Engineer: The target is an ArsR-type helix-turn-helix domain protein from Bacillales, and the site is a largely helical surface with both hydrophobic and charged side chains.

The target sequence is: MYISNKIDLKGGKELIRDSVLKPDAATFQLFEKKFKALADEKRLYILHLVQKHDSVCVCDLAEMIDMPQSKLSYHLKQLLDAQFVTVEKKGTWNYYSINDEELNGVLSDQLCCLFRNEDKC

The starting 76-residue minibinder is: SPEELAKGFARLFELFEQLINAWARTGRIDPRLQRQAEEAFRAAEAAANPEERKALIRMFRAVFRMMRTIEKIMNQ

Co-folded model of the target and the binder:
Amino acid sequence: MYISNKIDLKGGKELIRDSVLKPDAATFQLFEKKFKALADEKRLYILHLVQKHDSVCVCDLAEMIDMPQSKLSYHLKQLLDAQFVTVEKKGTWNYYSINDEELNGVLSDQLCCLFRNEDKC
Amino acid sequence: SPEELAKGFARLFELFEQLINAWARTGRIDPRLQRQAEEAFRAAEAAANPEERKALIRMFRAVFRMMRTIEKIMNQ
């Protein structure tokens, strides 16, 4: 179960199960946010680029996608708030990486290959 | 009742996973699984208070928007 417990993976399964055990409005809003974050073609392409480059700053990513940094930062915030990416500040720049556990918890391993140019799945 | 909502929610998420996995294999949204997810959604909706119900409706719509967006990319 990619959103709930399908596989006995300790880290990913237990984390998702804990979120699902609180069926309240806040939990439903969190999952709405997660599904909406993936319901945008540009954001899916951004995820592809972040995954392809392992860890990437917003400046390099903006150049790759030909998008103003302010617009790109908005999309990255949506992915960050949905927990599909993590951010690390290195000096003056923010570097983004895929949060594989969260992304795979919503999408199957087969679907994650859609966001890669290389056959790494 | 909170217990009925929890049961409905768990069933709904089980069906979301089945939908996504079947769709990953076939490229199509399985109509049988979609009907079952709609039934589970109505059960959860009936057990929810108004605030929970509003959030459930938004969440249910968002999952299908996501699946159709990914379907569009996959079928290019």
């Amino acid at each position: 179960m990619y959103i709930s417990n399908k596989i006995d993976l300790k880290g990913g399964k237990e984390l998702i199960r804990d979120s699902v055990l609180k069926p309240d409005a806040a939990t439903f809003q969190l999952f709405e946010k997660k599904f909406k974050a993936l319901a945008d073609e540009k954001r899916l392409y951004i995820l592809h680029l972040v995954q392809k480059h392992d860890s990437v700053c917003v400046c390099d990513l903006a150049e790759m996608i030909d998008m103003p940094q302010s617009k790109l930062s908005y999309h990255l915030k949506q992915l960050l708030d949905a927990q599909f990416v993590t951010v690390e500040k290195k000096g003056t720049w923010n570097y983004y990486s895929i949060n594989d556990e969260e992304l795979n918890g919503v999408l199957s391993d087969q679907l994650c290959c859609l966001f890669r140019n290389e056959d790494k799945c | 009742s909170p217990e009925e909502l929890a049961k409905g929610f768990a069933r709904l998420f089980e069906l979301f996973e089945q939908l996504i996995n079947a769709w990953a294999r076939t490229g199509r949204i399985d109509p049988r699984l979609q009907r079952q997810a709609e039934e589970a959604f109505r059960a959860a909706e009936a057990a929810a208070n108004p605030e929970e119900r509003k959030a459930l409706i938004r969440m249910f719509r968002a999952v299908f928007r996501m699946m159709r967006t990914i379907e569009k990319i996959m079928n290019q």

Analyst: The binder meets that site with helices 1 and 3. All structures and binding outcomes here are computed, not measured.

Engineer: Is changing the binder's alanine 62 to valine expected to keep, gain or lose binding?

Analyst: Likely to lose a great deal. Ala62, on helix 3, rests against target Glu32 and Phe35, and the variant has no reliable docked structure. Valine's branching near the backbone may suit this helical position poorly.

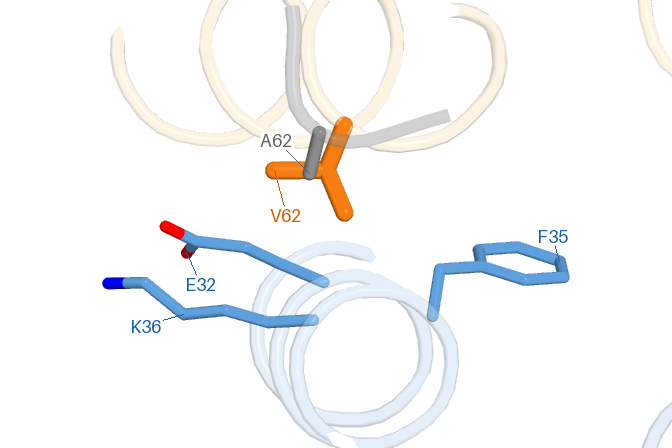
Alanine 62 to valine, with the old side chain gray, the new one orange, and target Glu32, Phe35 and Lys36 blue. Dashes in these pictures mark polar contacts in a single prediction; the text follows the consensus of the predictions, so the two can differ.

Engineer: Is methionine 66 to arginine an improvement?

Analyst: No, a large predicted regression. Met66, on helix 3, touches target Phe35, Leu38 and Val106. With arginine the binder cannot be placed confidently, plausibly because burying a charge there is costly.

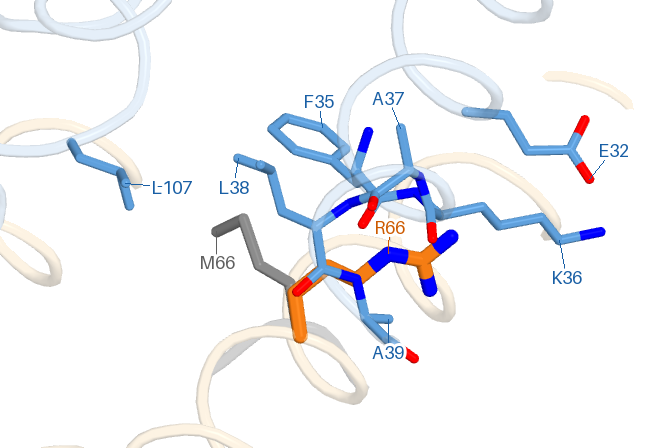
Methionine 66 to arginine, overlaid on the earlier design's pose near target Phe35, Leu38 and Ala39.

Engineer: For alanine 24 to leucine, which way does binding move?

Analyst: Downward, in the prediction. This helix 1 position keeps target Leu111 and adds Gln110, but the binder shifts, perhaps to accommodate the bulk.

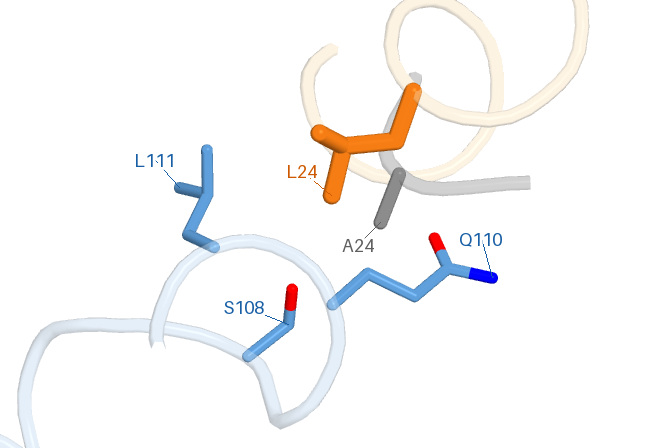
Alanine 24 to leucine, beside target Ser108, Gln110 and Leu111.

Engineer: So if I change threonine 69 to phenylalanine, does binding go down?

Analyst: Yes, predicted binding drops. Thr69, on helix 3, meets target Ala39 and Asp40, and the ring also reaches Glu41 and Leu44. This partly acidic patch may prefer a small polar neighbor.

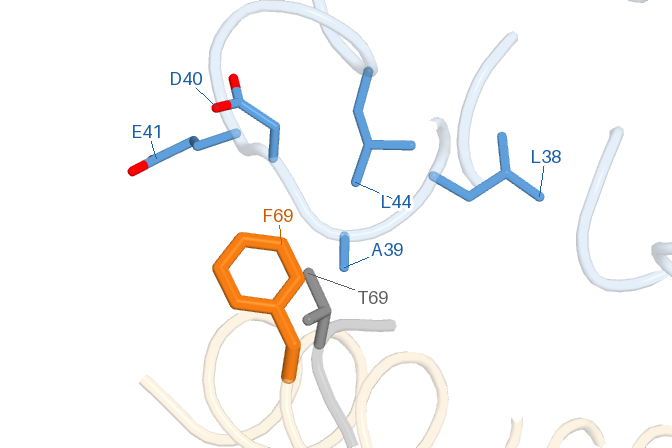
Threonine 69 to phenylalanine, with target Ala39, Asp40, Glu41 and Leu44.

Engineer: Should leucine 56 to valine keep, gain or lose binding?

Analyst: Likely to lose it. Both residues touch target Phe28 from helix 3, but the shorter valine may cover that ring less well.

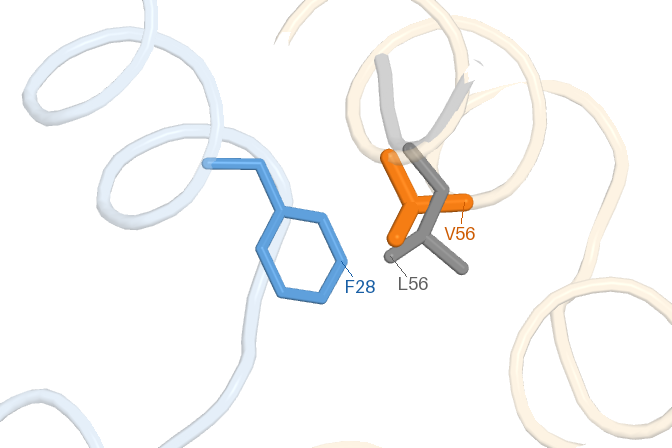
Leucine 56 to valine, next to target Phe28.

Engineer: Does alanine 62 to arginine improve binding?

Analyst: No, it is predicted to be far worse. Alanine's fit against target Glu32 and Phe35 gives way to an uncertain placement. Crowding or repulsion from target Lys36 could be responsible.

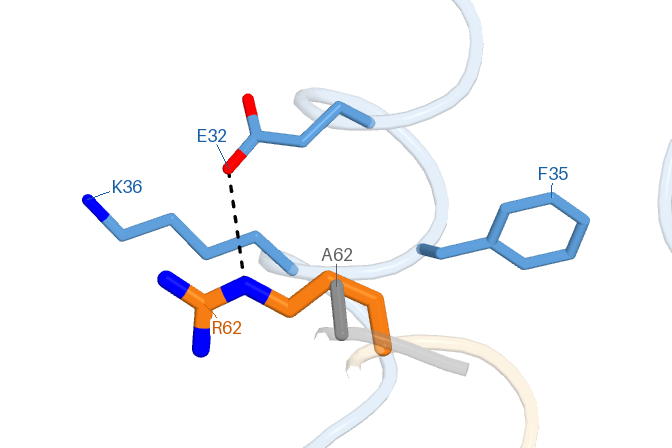
Alanine 62 to arginine, near target Glu32, Phe35 and Lys36.

Engineer: In which direction does valine 63 to phenylalanine take binding?

Analyst: Upward: predicted binding improves, and this variant replaces the start as the running best. Both side chains contact target Phe35 from helix 3, but ring against ring probably packs more fully. Binder Arg65 also loses its proximity to the like-charged target Lys36.

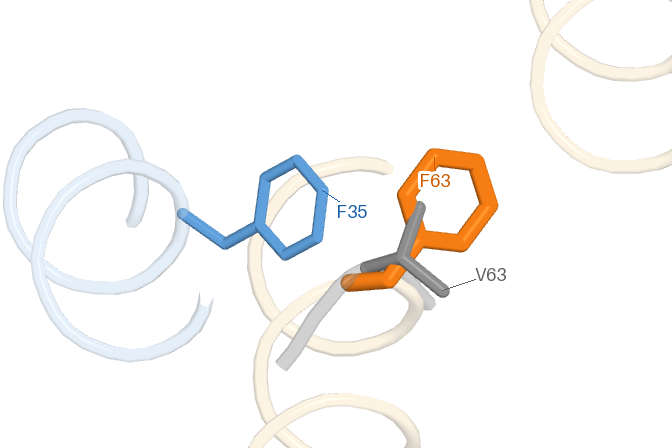
Valine 63 to phenylalanine, beside target Phe35.

Engineer: With Phe63 carried forward, if I change alanine 62 to leucine, does binding fall?

Analyst: No, it is expected to hold steady. In the running best, Ala62 touches target Glu32 and Lys36, and leucine does the same. Alanine stays.

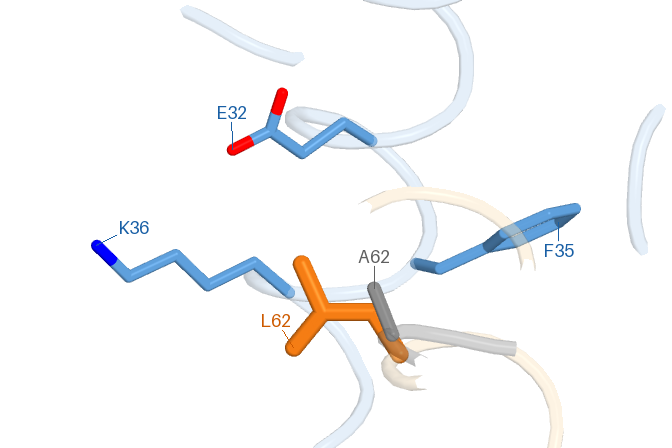
Alanine 62 to leucine, with target Glu32, Phe35 and Lys36.

Engineer: Would methionine 66 to valine keep, gain or lose binding?

Analyst: Likely to lose it heavily. Both residues meet target Phe35, Leu38 and Ala39, so the contacts do not explain this. Valine's shorter reach and weaker helix preference are possible causes.

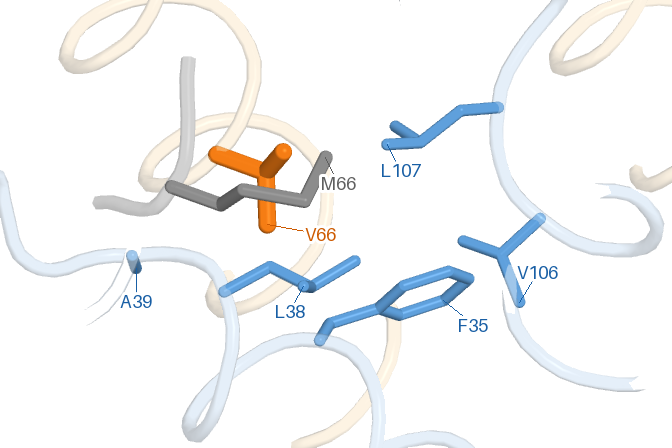
Methionine 66 to valine, facing target Phe35, Leu38 and Ala39.

Engineer: Is methionine 66 to leucine an improvement?

Analyst: No, modelled binding is neither better nor worse. Leucine keeps target Leu38 and Ala39, though it loses Phe35. It is longer and more comfortable in a helix than valine, which may explain the difference. Methionine stays.

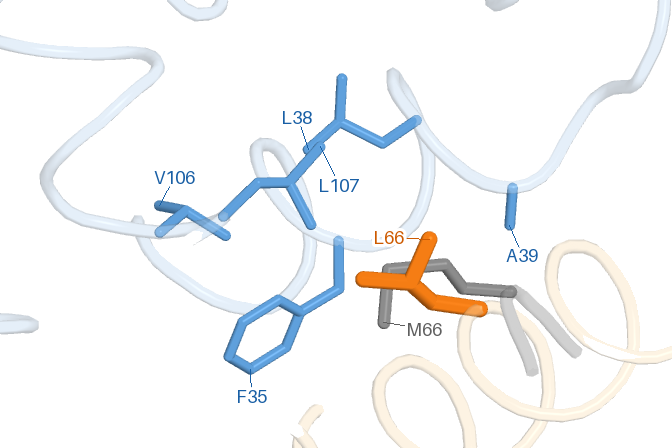
Methionine 66 to leucine, facing target Phe35, Leu38 and Ala39.

Engineer: For glutamate 17 to leucine, which way does binding go?

Analyst: Neither way, as computed. Glu17, on helix 1, hydrogen-bonds to the backbone of target Met1 and Tyr2, while leucine leans on target Lys6 instead. Those bonds appear dispensable, but the change is not kept.

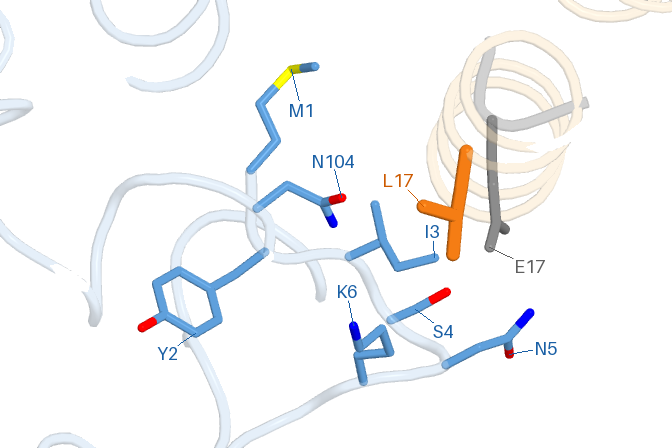
Glutamate 17 to leucine, near target Met1, Tyr2 and Lys6.

Engineer: If I change alanine 62 to glutamine, does binding drop?

Analyst: No, it is predicted to stay level. Glutamine adds target Phe35 to alanine's contacts with Glu32 and Lys36, without displacing the running best.

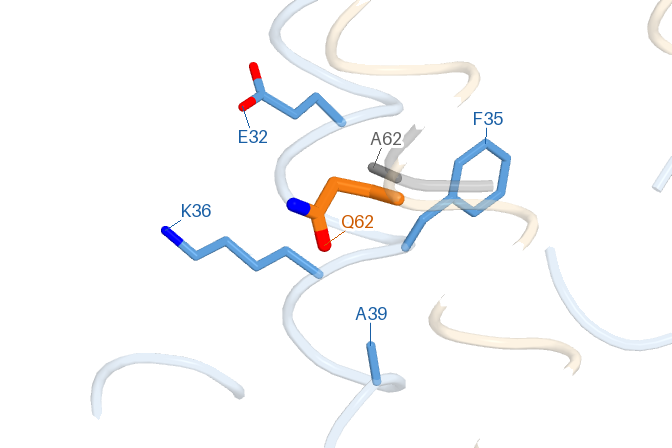
Alanine 62 to glutamine, among target Glu32, Phe35, Lys36 and Ala39.

Engineer: Is glutamate 17 to phenylalanine expected to keep, gain or lose binding?

Analyst: Likely to keep it. The backbone hydrogen bonds give way to contact with target Ile7, and the binder shifts. A new salt bridge from binder Arg58 to target Glu32 may help compensate. Glutamate stays.

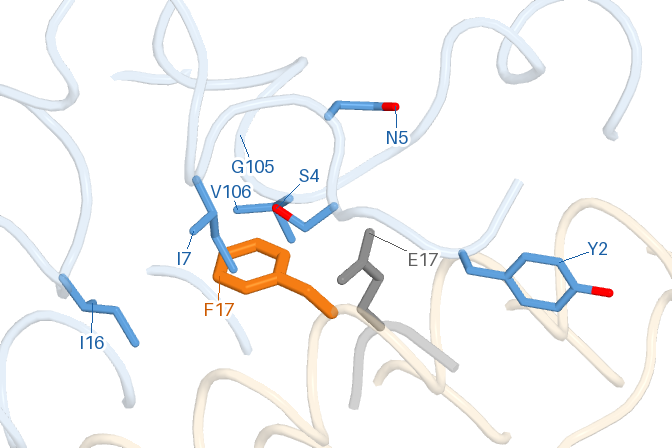
Glutamate 17 to phenylalanine, near target Tyr2 and Ile7.

Engineer: Does phenylalanine 16 to aspartate represent an improvement?

Analyst: No, predicted binding is about the same. Phe16, on helix 1, touches target Met1 and Phe35, whereas aspartate finds no lasting partner. The ring stays, though it seems less important than its contacts suggest.

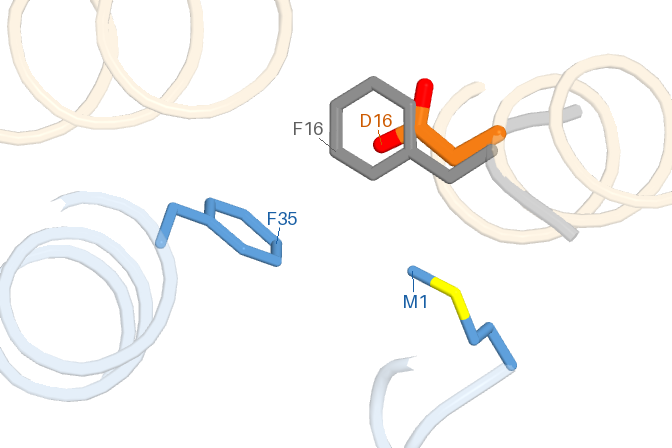
Phenylalanine 16 to aspartate, with target Met1 and Phe35.

Engineer: What direction does binding take with alanine 62 to histidine?

Analyst: No movement is predicted, so alanine remains. Histidine keeps target Glu32 and Lys36 and adds Phe35. Size alone therefore cannot explain the valine and arginine results here. Branching and charge may matter, but those variants also lack binder Phe63, which clouds the comparison.

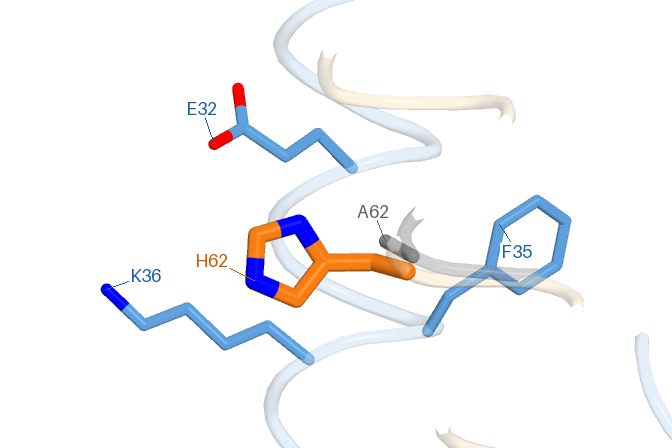
Alanine 62 to histidine, beside target Glu32, Phe35 and Lys36.

Engineer: So if I change isoleucine 20 to glutamine, does binding go down?

Analyst: No, predicted binding goes up, making this the running best. Ile20, on helix 1, simply touches target Leu111. Glutamine keeps that contact, lies along target Leu107 and Ser108, and hydrogen-bonds to the backbone of Val106 and Ser108. Its amide probably satisfies backbone groups exposed around this loop, which a hydrocarbon cannot do.

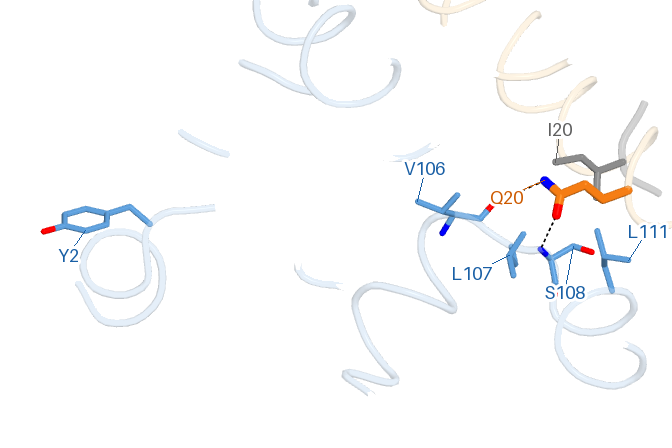
Isoleucine 20 to glutamine, with target Val106, Leu107, Ser108 and Leu111.

Engineer: With Gln20 carried forward too, should alanine 55 to isoleucine keep, gain or lose binding?

Analyst: Likely to keep it. This helix 3 position retains target Ala25 and Phe28 and adds Gln29. Meanwhile binder Met59 loses target Phe28, so gains and losses may cancel. Alanine stays.

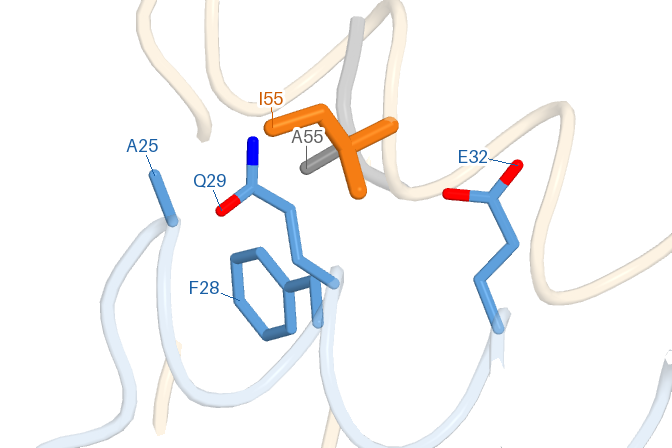
Alanine 55 to isoleucine, near target Ala25, Phe28 and Gln29.

Engineer: Which design is best overall?

Analyst: The one combining valine 63 to phenylalanine with isoleucine 20 to glutamine. It is predicted to bind far better than the start, with a confidently modelled interface.

Its sequence is: SPEELAKGFARLFELFEQLQNAWARTGRIDPRLQRQAEEAFRAAEAAANPEERKALIRMFRAFFRMMRTIEKIMNQ

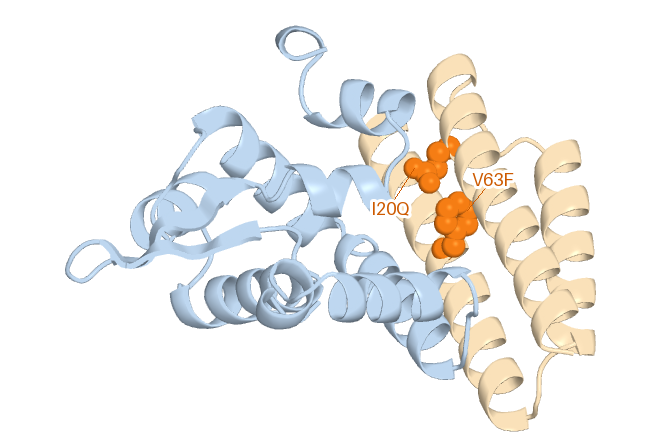
The whole final complex, with the target pale blue, the binder pale orange, and the changed side chains Gln20 and Phe63 as orange spheres.

Engineer: What does this target want from a binder?

Analyst: The predictions favor generous hydrophobic packing over target Phe28, Phe31, Phe35 and Leu38. On the binder, that means leucine at 56, an aromatic ring at 63, and methionine or leucine at 66. They also favor glutamine at 20, bonding to the target backbone at Val106 and Ser108. Binder Phe9, Phe13 and Met59 complete the aromatic patch's covering, and Lys72 pairs with target Glu41, though no variant tests these.

The predictions argue against valine at binder positions 56, 62 and 66, arginine at 62 and 66, leucine at 24 and phenylalanine at 69. Positions 16, 17 and 55 look more forgiving. Extra contacts alone do not raise predicted binding: what is favored is a hydrophobic side chain that fits the target's rings, and a polar one where its backbone offers partners.